A leucine on a strand of the Amycolatopsis PPOX class F420-dependent oxidoreductase anchors this site, between a phenylalanine and a charged patch. The binder is a nanobody, and numbering runs sequentially along each chain. Nothing here is measured: all structures and effects on binding are predictions.

Target: MAKNAPPRRLDDAALSDFLAGHTFGALATVKRDGRPHLSTVLYAWDPETREIRISTTEDRLKVKQLRNNPTASLYVSSADHWSFAVVEGTAELSEVTRTPEGERRLYITLKTDKLYGTALDIA

Starting nanobody and first lead: QVQLQESGGGLVQPGGSLRLSCAASGDISRLEAMGWYRQSPGKQRELVATIIEQIGASHVYSVKGRFTISRENAKNAWYLQMNSLKPEDTGVYYCHAIGKDFRQSWGQGTQVTVSS

Structure prediction before any mutation:
Amino acid sequence: MAKNAPPRRLDDAALSDFLAGHTFGALATVKRDGRPHLSTVLYAWDPETREIRISTTEDRLKVKQLRNNPTASLYVSSADHWSFAVVEGTAELSEVTRTPEGERRLYITLKTDKLYGTALDIA
Amino acid sequence: QVQLQESGGGLVQPGGSLRLSCAASGDISRLEAMGWYRQSPGKQRELVATIIEQIGASHVYSVKGRFTISRENAKNAWYLQMNSLKPEDTGVYYCHAIGKDFRQSWGQGTQVTVSS
Repeated sequence: MAKNAPPRRLDDAALSDFLAGHTFGALATVKRDGRPHLSTVLYAWDPETREIRISTTEDRLKVKQLRNNPTASLYVSSADHWSFAVVEGTAELSEVTRTPEGERRLYITLKTDKLYGTALDIA
Repeated sequence: QVQLQESGGGLVQPGGSLRLSCAASGDISRLEAMGWYRQSPGKQRELVATIIEQIGASHVYSVKGRFTISRENAKNAWYLQMNSLKPEDTGVYYCHAIGKDFRQSWGQGTQVTVSS
């Protein structure tokens, strides 16, 4: 790093583009005792609805936690960790469906309440 | 293990079209995501489009409206239809898969060159 450039706040359009350009994130959910729970998820971002979707199985802790408290955040980082976006939102859970292999699955829709993030431009 | 094989790359003029194909074999019953990345000369490999199981397709902003990812479940294949190609789309395109254990698999890459 040759210069001491400060981090740049990303505007709404840049944050949407950032979310669309990534696939993995860290989902933070709330345990019954109030402690944060973190899990790695695959997600999709829909810029028109401003929603995150995550496919998962019914038996995961994040699902139980979201049924109890729908508050969640998704942290998405660039590969070099110098840029990130956060989606703070409220979760809705789909109906559970069964795959041909017998797996019970659902998807989480995280509705965006607040979107923020920064990037560090390295010249 | 998942094995991926790309096809459909080539040389095309600006404004032209190409369709890339990815055939998957091996332990493919457990795919969580499938997609396309590209690497332009001197740049890092970047996401182009992805399908996440039960969620659907998404595309990065620079290709939205011009490229379309699709999946053919019966053939264990996915595709990238590339329309309105521009010189900046030139690069090596890799198909990519993510298993349920988040294990990633990559194809060997297929060259796409957009030039007058």

## Variant 1

Q: The binder's Ala33 (CDR1) grazes target Leu42, while Ile52 (CDR2) rests on target Leu42, Tyr43 and Ala44. Do Ala33 to Val and Ile52 to Phe make a stronger binder or a weaker one?

A: Neither; predicted binding is about equal, so the current lead stays. Phe52 adds target Thr23, but binder Ile55 trades target Ile54 and Ser55 for Ala44, perhaps cancelling the gain.

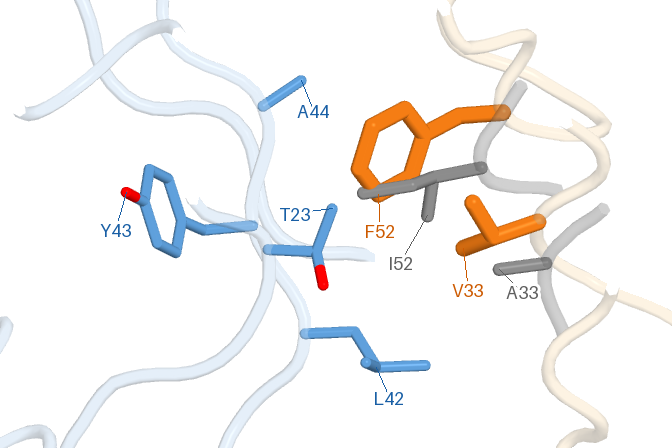
Ile52 to Phe and Ala33 to Val (old gray, new orange), with target Thr23, Leu42, Tyr43 and Ala44 (blue). These views use one predicted model apiece and draw its polar contacts as dashes; the text follows the consensus of the predictions, so the two can differ.

## Variant 2

Q: Binder Glu32 (CDR1), Ile98 and Phe102 (both CDR3) touch target Leu42; Glu32 also pairs with target Arg105. Would Glu32 to Ser, Ile98 to Asn and Phe102 to Tyr keep, gain or lose binding?

A: A large loss is predicted, with no reliable placement. Removing a salt bridge and making hydrophobic contacts polar could both contribute.

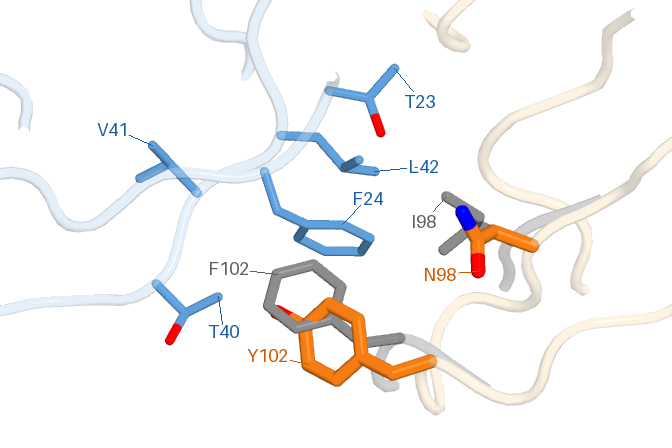
Phe102 to Tyr and Ile98 to Asn, near target Phe24 and Leu42.

## Variant 3

Q: In CDR2, Gln54 brushes target Ser55 and Tyr107, and Ile55 lies along target Arg53, Ile54 and Ser55. Can I safely order Gln54 to Val, Ile55 to Asp and Ile98 to Val?

A: No, predicted binding drops sharply, and the pose is uncertain. Burying aspartate's charge against the strand is a plausible cause, though not isolated.

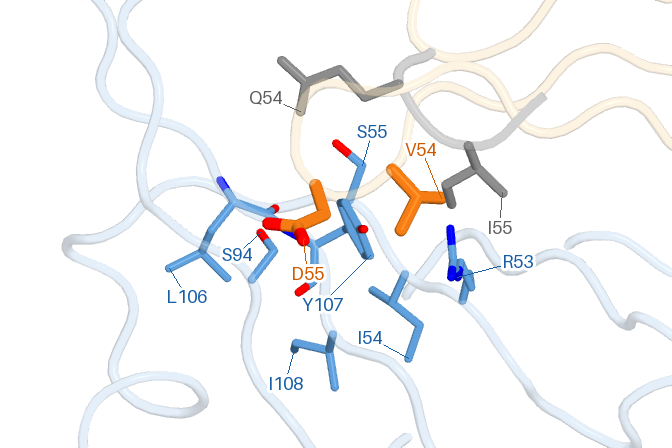
Ile55 to Asp and Gln54 to Val, overlaid on the earlier pose, near target Arg53, Ser55 and Tyr107.

## Variant 4

Q: Ile98 and Phe102 both cover target Phe24 and Leu42. How do Ile98 to Gln and Phe102 to Thr look?

A: Very poor; modelled binding deteriorates, and no dependable pose emerges. Polar side chains probably cover this greasy patch badly.

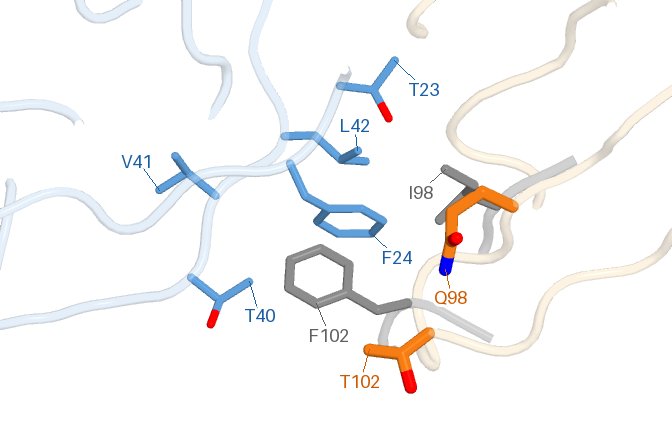
Ile98 to Gln and Phe102 to Thr, near target Phe24 and Leu42.

## Variant 5

Q: Ala33 to Val, Ile52 to Tyr and Phe102 to Val all alter neighbors of target Leu42. Is this binder stronger or weaker?

A: Far weaker, by prediction, with no settled pose. Val33 is tolerated in variant 1, so suspicion falls on the bulky, polar Tyr52 or the short Val102.

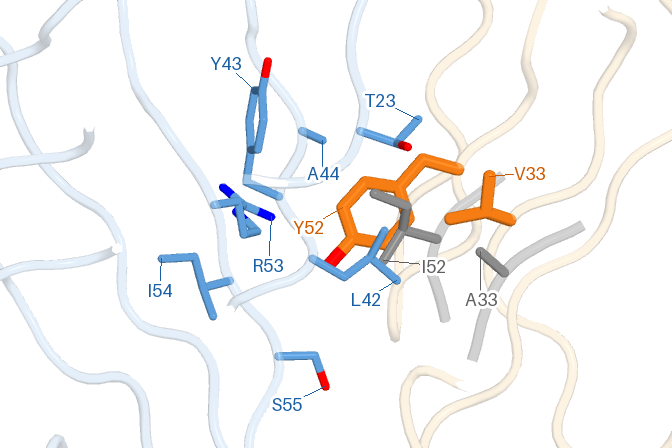
Ile52 to Tyr and Ala33 to Val, near target Leu42 and Tyr43.

## Variant 6

Q: Ile52 to Val and Phe102 to Ile shrink two side chains on target Leu42. Is binding expected to survive?

A: It is expected to fall steeply, and the nanobody cannot be placed reliably. Both replacements are hydrophobic, suggesting that size and shape matter too.

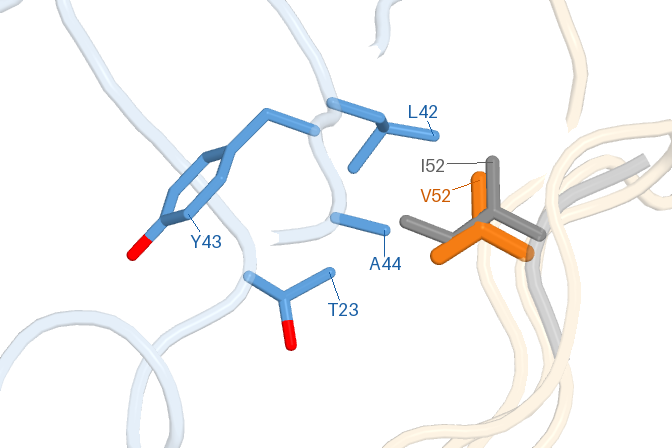
Ile52 to Val, near target Leu42, Tyr43 and Ala44.

## Variant 7

Q: Met34 (CDR1) makes no lasting contact; Lys100 (CDR3) pairs with target Glu103 near target Arg105. Can I order Met34 to Val and Lys100 to Asn without worry?

A: Yes, predicted binding holds steady, though the current lead stays. Asn100 loses the salt bridge, but binder Arg30 picks up target Glu103, which may compensate.

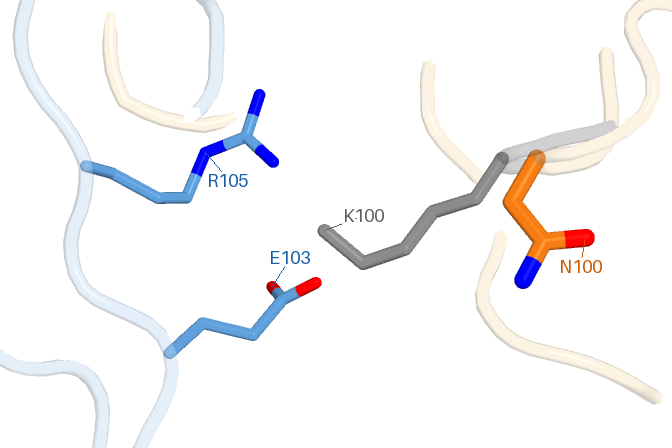
Lys100 to Asn, near target Glu103 and Arg105.

## Variant 8

Q: Ile52 sits on target Leu42 through Ala44, and Gln54 skims target Ser55, Arg105 and Tyr107, among others. How do Ile52 to Leu and Gln54 to Gly look?

A: Promising: predicted binding improves, and this becomes the current lead. Leu52 keeps the same partners, Gly54 touches less, and binder Gln104 now meets target Phe24. Leucine's shape or glycine's flexibility may seat CDR2 better.

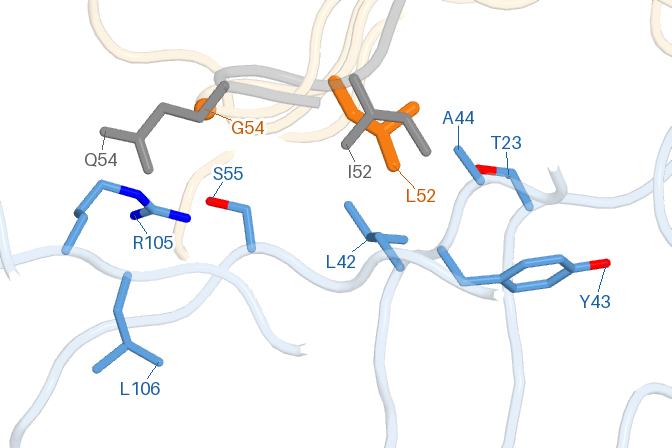
Ile52 to Leu and Gln54 to Gly, near target Leu42 and Ser55.

## Variant 9

Q: Ile55 lines target Arg53 through Ser55; Ile98 covers target Phe24 and Leu42. Do Ile55 to Phe and Ile98 to Leu strengthen or weaken binding?

A: They weaken predicted binding greatly, leaving no trustworthy pose. Either position may prefer a side chain branched near the backbone.

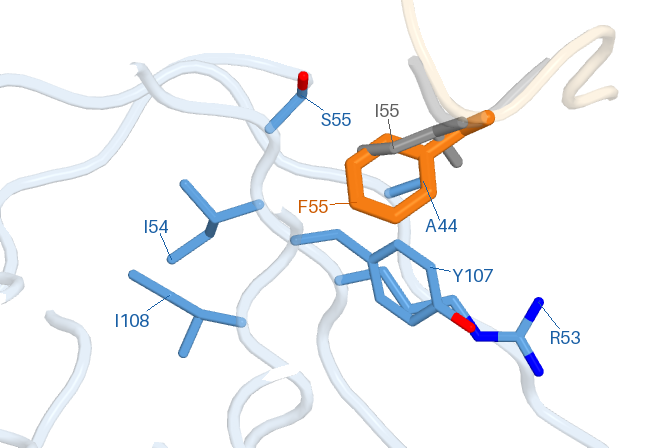
Ile55 to Phe, near target Arg53, Ile54 and Ser55.

## Variant 10

Q: Gly54 grazes target Ser55, Ser58 (CDR2) grazes target Ala44, and Phe102 spans target Phe24, Thr40 and Leu42. Would Gly54 to Ser, Ser58 to Asp and Phe102 to Leu keep, gain or lose binding?

A: A heavy loss is predicted. Leu102 retains only target Phe24, Asp58 loses contact, and the backbone hydrogen bond to target Ser55 passes from binder Glu53 to Ser54. CDR2 may have shifted, but no single edit can be blamed.

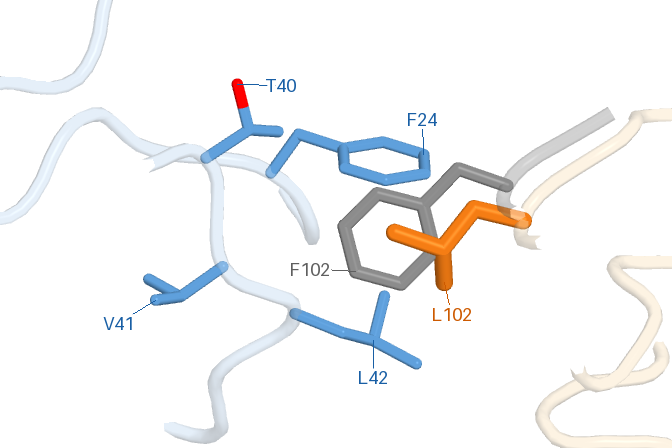
Phe102 to Leu, near target Phe24, Thr40 and Leu42.

## Variant 11

Q: Ala33, Leu52 and Ile98 all border target Leu42. Can I safely order Ala33 to His, Leu52 to Gln and Ile98 to Leu?

A: No, computed binding falls sharply, with no reliable pose. Crowding or added polarity around that leucine could be responsible.

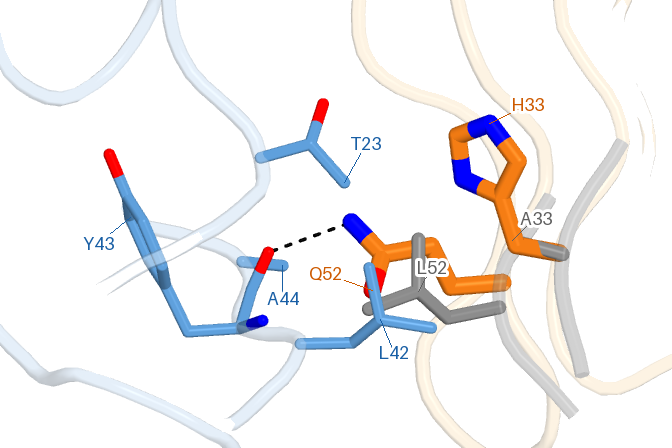
Leu52 to Gln and Ala33 to His, near target Leu42 and Tyr43.

## Variant 12

Q: Leu52 and Ile98 share target Leu42. How does swapping isomers, Leu52 to Ile and Ile98 to Leu, look?

A: Very poor in the prediction. Ile52 misses target Ala44. Leu98 keeps its partners, but binder Phe102 loses target Leu42 and binder Gln104 loses target Phe24. Altered branching may displace neighbors.

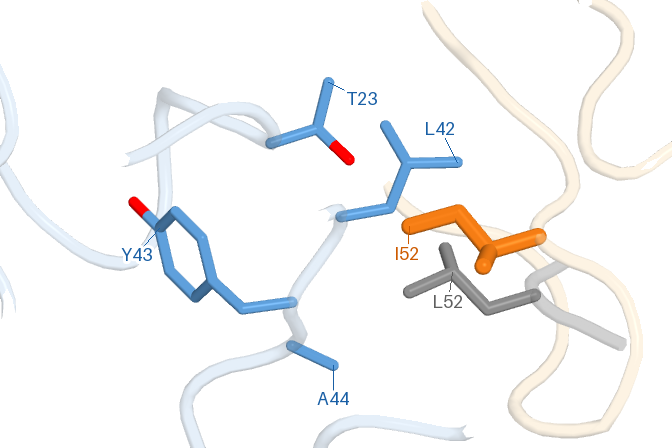
Leu52 to Ile, near target Leu42, Tyr43 and Ala44.

## Variant 13

Q: Leu52 touches target Leu42 through Ala44, while Gly54 and Ile55 adjoin target Ser55. Do Leu52 to Tyr, Gly54 to Ala and Ile55 to Val give a stronger binder or a weaker one?

A: A much weaker one is predicted. Reshaping CDR2 may spoil its fit, but without a dependable pose the contacts cannot say how.

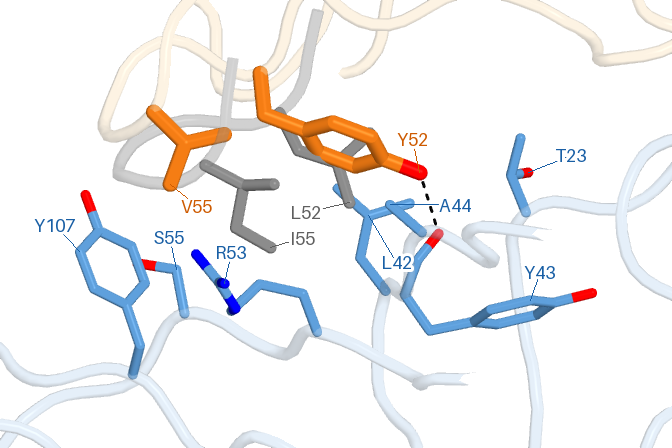
Leu52 to Tyr and Ile55 to Val, near target Leu42 and Ser55.

## Variant 14

Q: Leu52 to Val and Ile55 to Val shorten the side chains on target Leu42 and Ser55, respectively. Should binding hold, rise or fall?

A: It is predicted to fall a long way. Val55 keeps its partners and adds target Ala44, but Val52 only skims the surface, and binder Gln104 leaves target Phe24. Valine seems too short at 52.

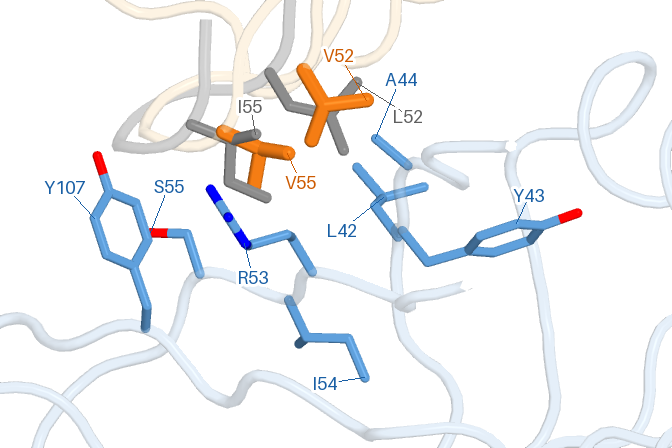
Ile55 to Val and Leu52 to Val, near target Leu42, Ala44 and Ser55.

## Variant 15

Q: Ala33 brushes target Leu42, and Phe102 covers target Phe24, Thr40 and Leu42. Can I order Ala33 to Gly and Phe102 to Leu without worry?

A: Yes, modelled binding holds; the current lead stays. Leu102 keeps those partners here, suggesting that variant 10's loss involves its CDR2 edits.

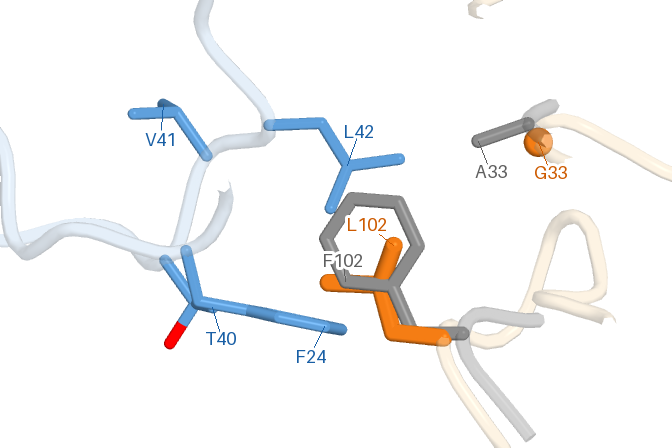
Phe102 to Leu and Ala33 to Gly, near target Phe24, Thr40 and Leu42.

## Variant 16

Q: Lys100 pairs with target Glu103, and Gln104 (CDR3) leans on target Phe24. How do Lys100 to Gly and Gln104 to Met look?

A: Poor; predicted binding declines. Met104 keeps target Phe24, and binder Arg30 takes over the salt bridge as in variant 7, so the contacts leave the decline unexplained.

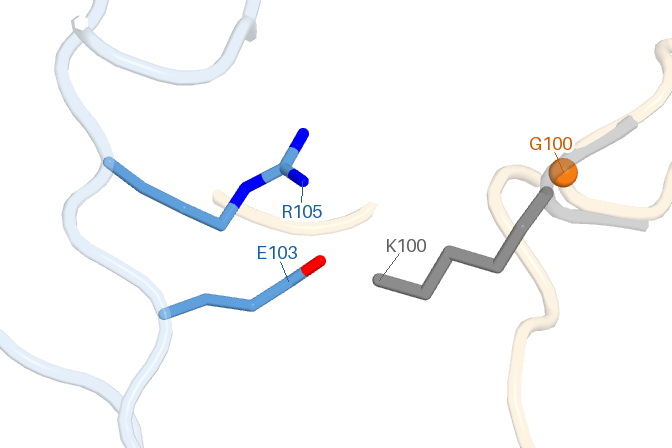
Lys100 to Gly, near target Glu103 and Arg105.

## Variant 17

Q: Ser29 (CDR1) grazes target Glu101, and Glu53 (CDR2) makes a backbone hydrogen bond to target Ser55. Do Ser29 to Arg and Glu53 to Lys strengthen or weaken binding?

A: They strengthen predicted binding and join the current lead. Arg29 still only grazes its partner. Lys53 keeps the hydrogen bond, pairs with target Glu103 and lies against target Arg105. The new salt bridge plausibly outweighs nearby like charges.

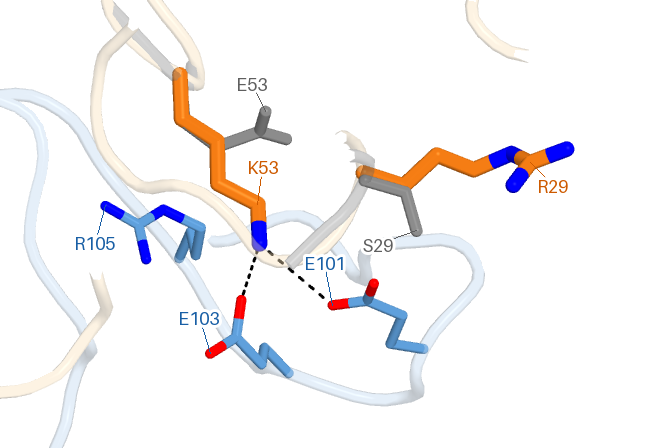
Glu53 to Lys and Ser29 to Arg, near target Glu101, Glu103 and Arg105.

## Variant 18

Q: Ser58 skims target Ala44, Ile98 covers target Phe24 and Leu42, and Lys100 pairs with target Glu103. Would Ser58 to Ile, Ile98 to Val and Lys100 to Asp keep, gain or lose binding?

A: A gain is predicted, and all three carry forward. Ile58 settles on target Ala44, Val98 keeps its partners, and Asp100 brushes target Arg60. Binder Gln44 and Gly54 gain hydrogen bonds to target Asp80 and Tyr107, respectively. These gains may outweigh lost packing, including binder Phe102 on target Phe24.

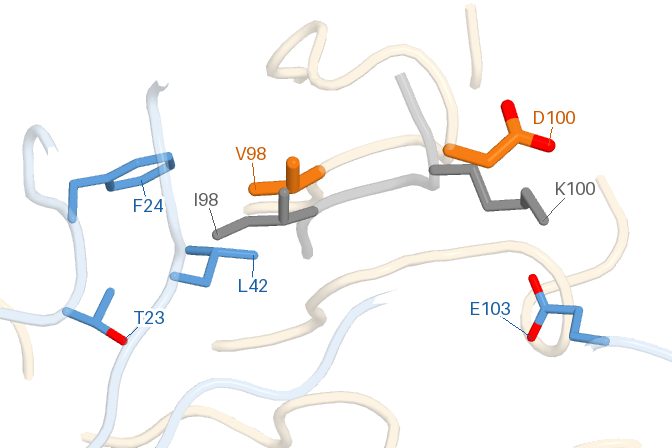
Ile98 to Val and Lys100 to Asp, near target Phe24, Leu42 and Glu103.

## What the target wants

Variant 18 is the best overall, predicted to bind far better than the start, with a confidently modelled interface.

Final nanobody: QVQLQESGGGLVQPGGSLRLSCAASGDIRRLEAMGWYRQSPGKQRELVATILKGIGAIHVYSVKGRFTISRENAKNAWYLQMNSLKPEDTGVYYCHAVGDDFRQSWGQGTQVTVSS

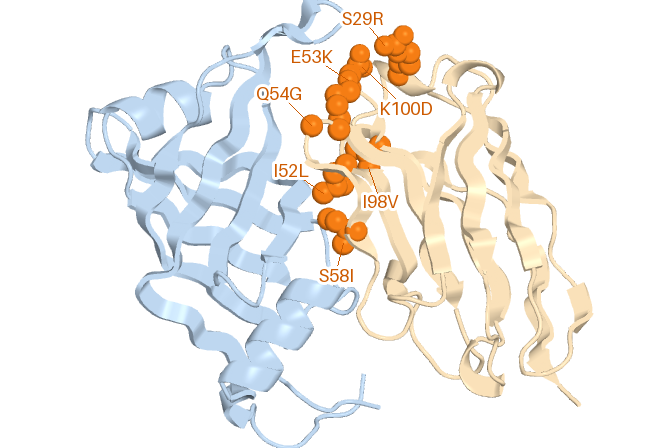
The final complex, target pale blue and binder pale orange, with changed side chains as orange spheres.

The predictions favor closely fitted hydrophobic cover for target Leu42 and its surroundings: leucine at binder position 52, valine or isoleucine at 98, and phenylalanine at 102, where leucine can also serve. Binder Ile55 and Ile58 extend that cover to target Ala44, with Ile55 also lining target Arg53 through Ser55, while binder Gln104 rests on target Phe24.

At the polar edge, they favor binder Lys53 opposite target Glu103, binder Glu32 opposite target Arg105, and glycine at 54, hydrogen bonding through its backbone. Binder Lys100 appears dispensable.

They disfavor variants with polar residues at 52, 55, 98 or 102, valine at 52, or leucine at 98. Because every variant combines edits, these preferences remain inferences.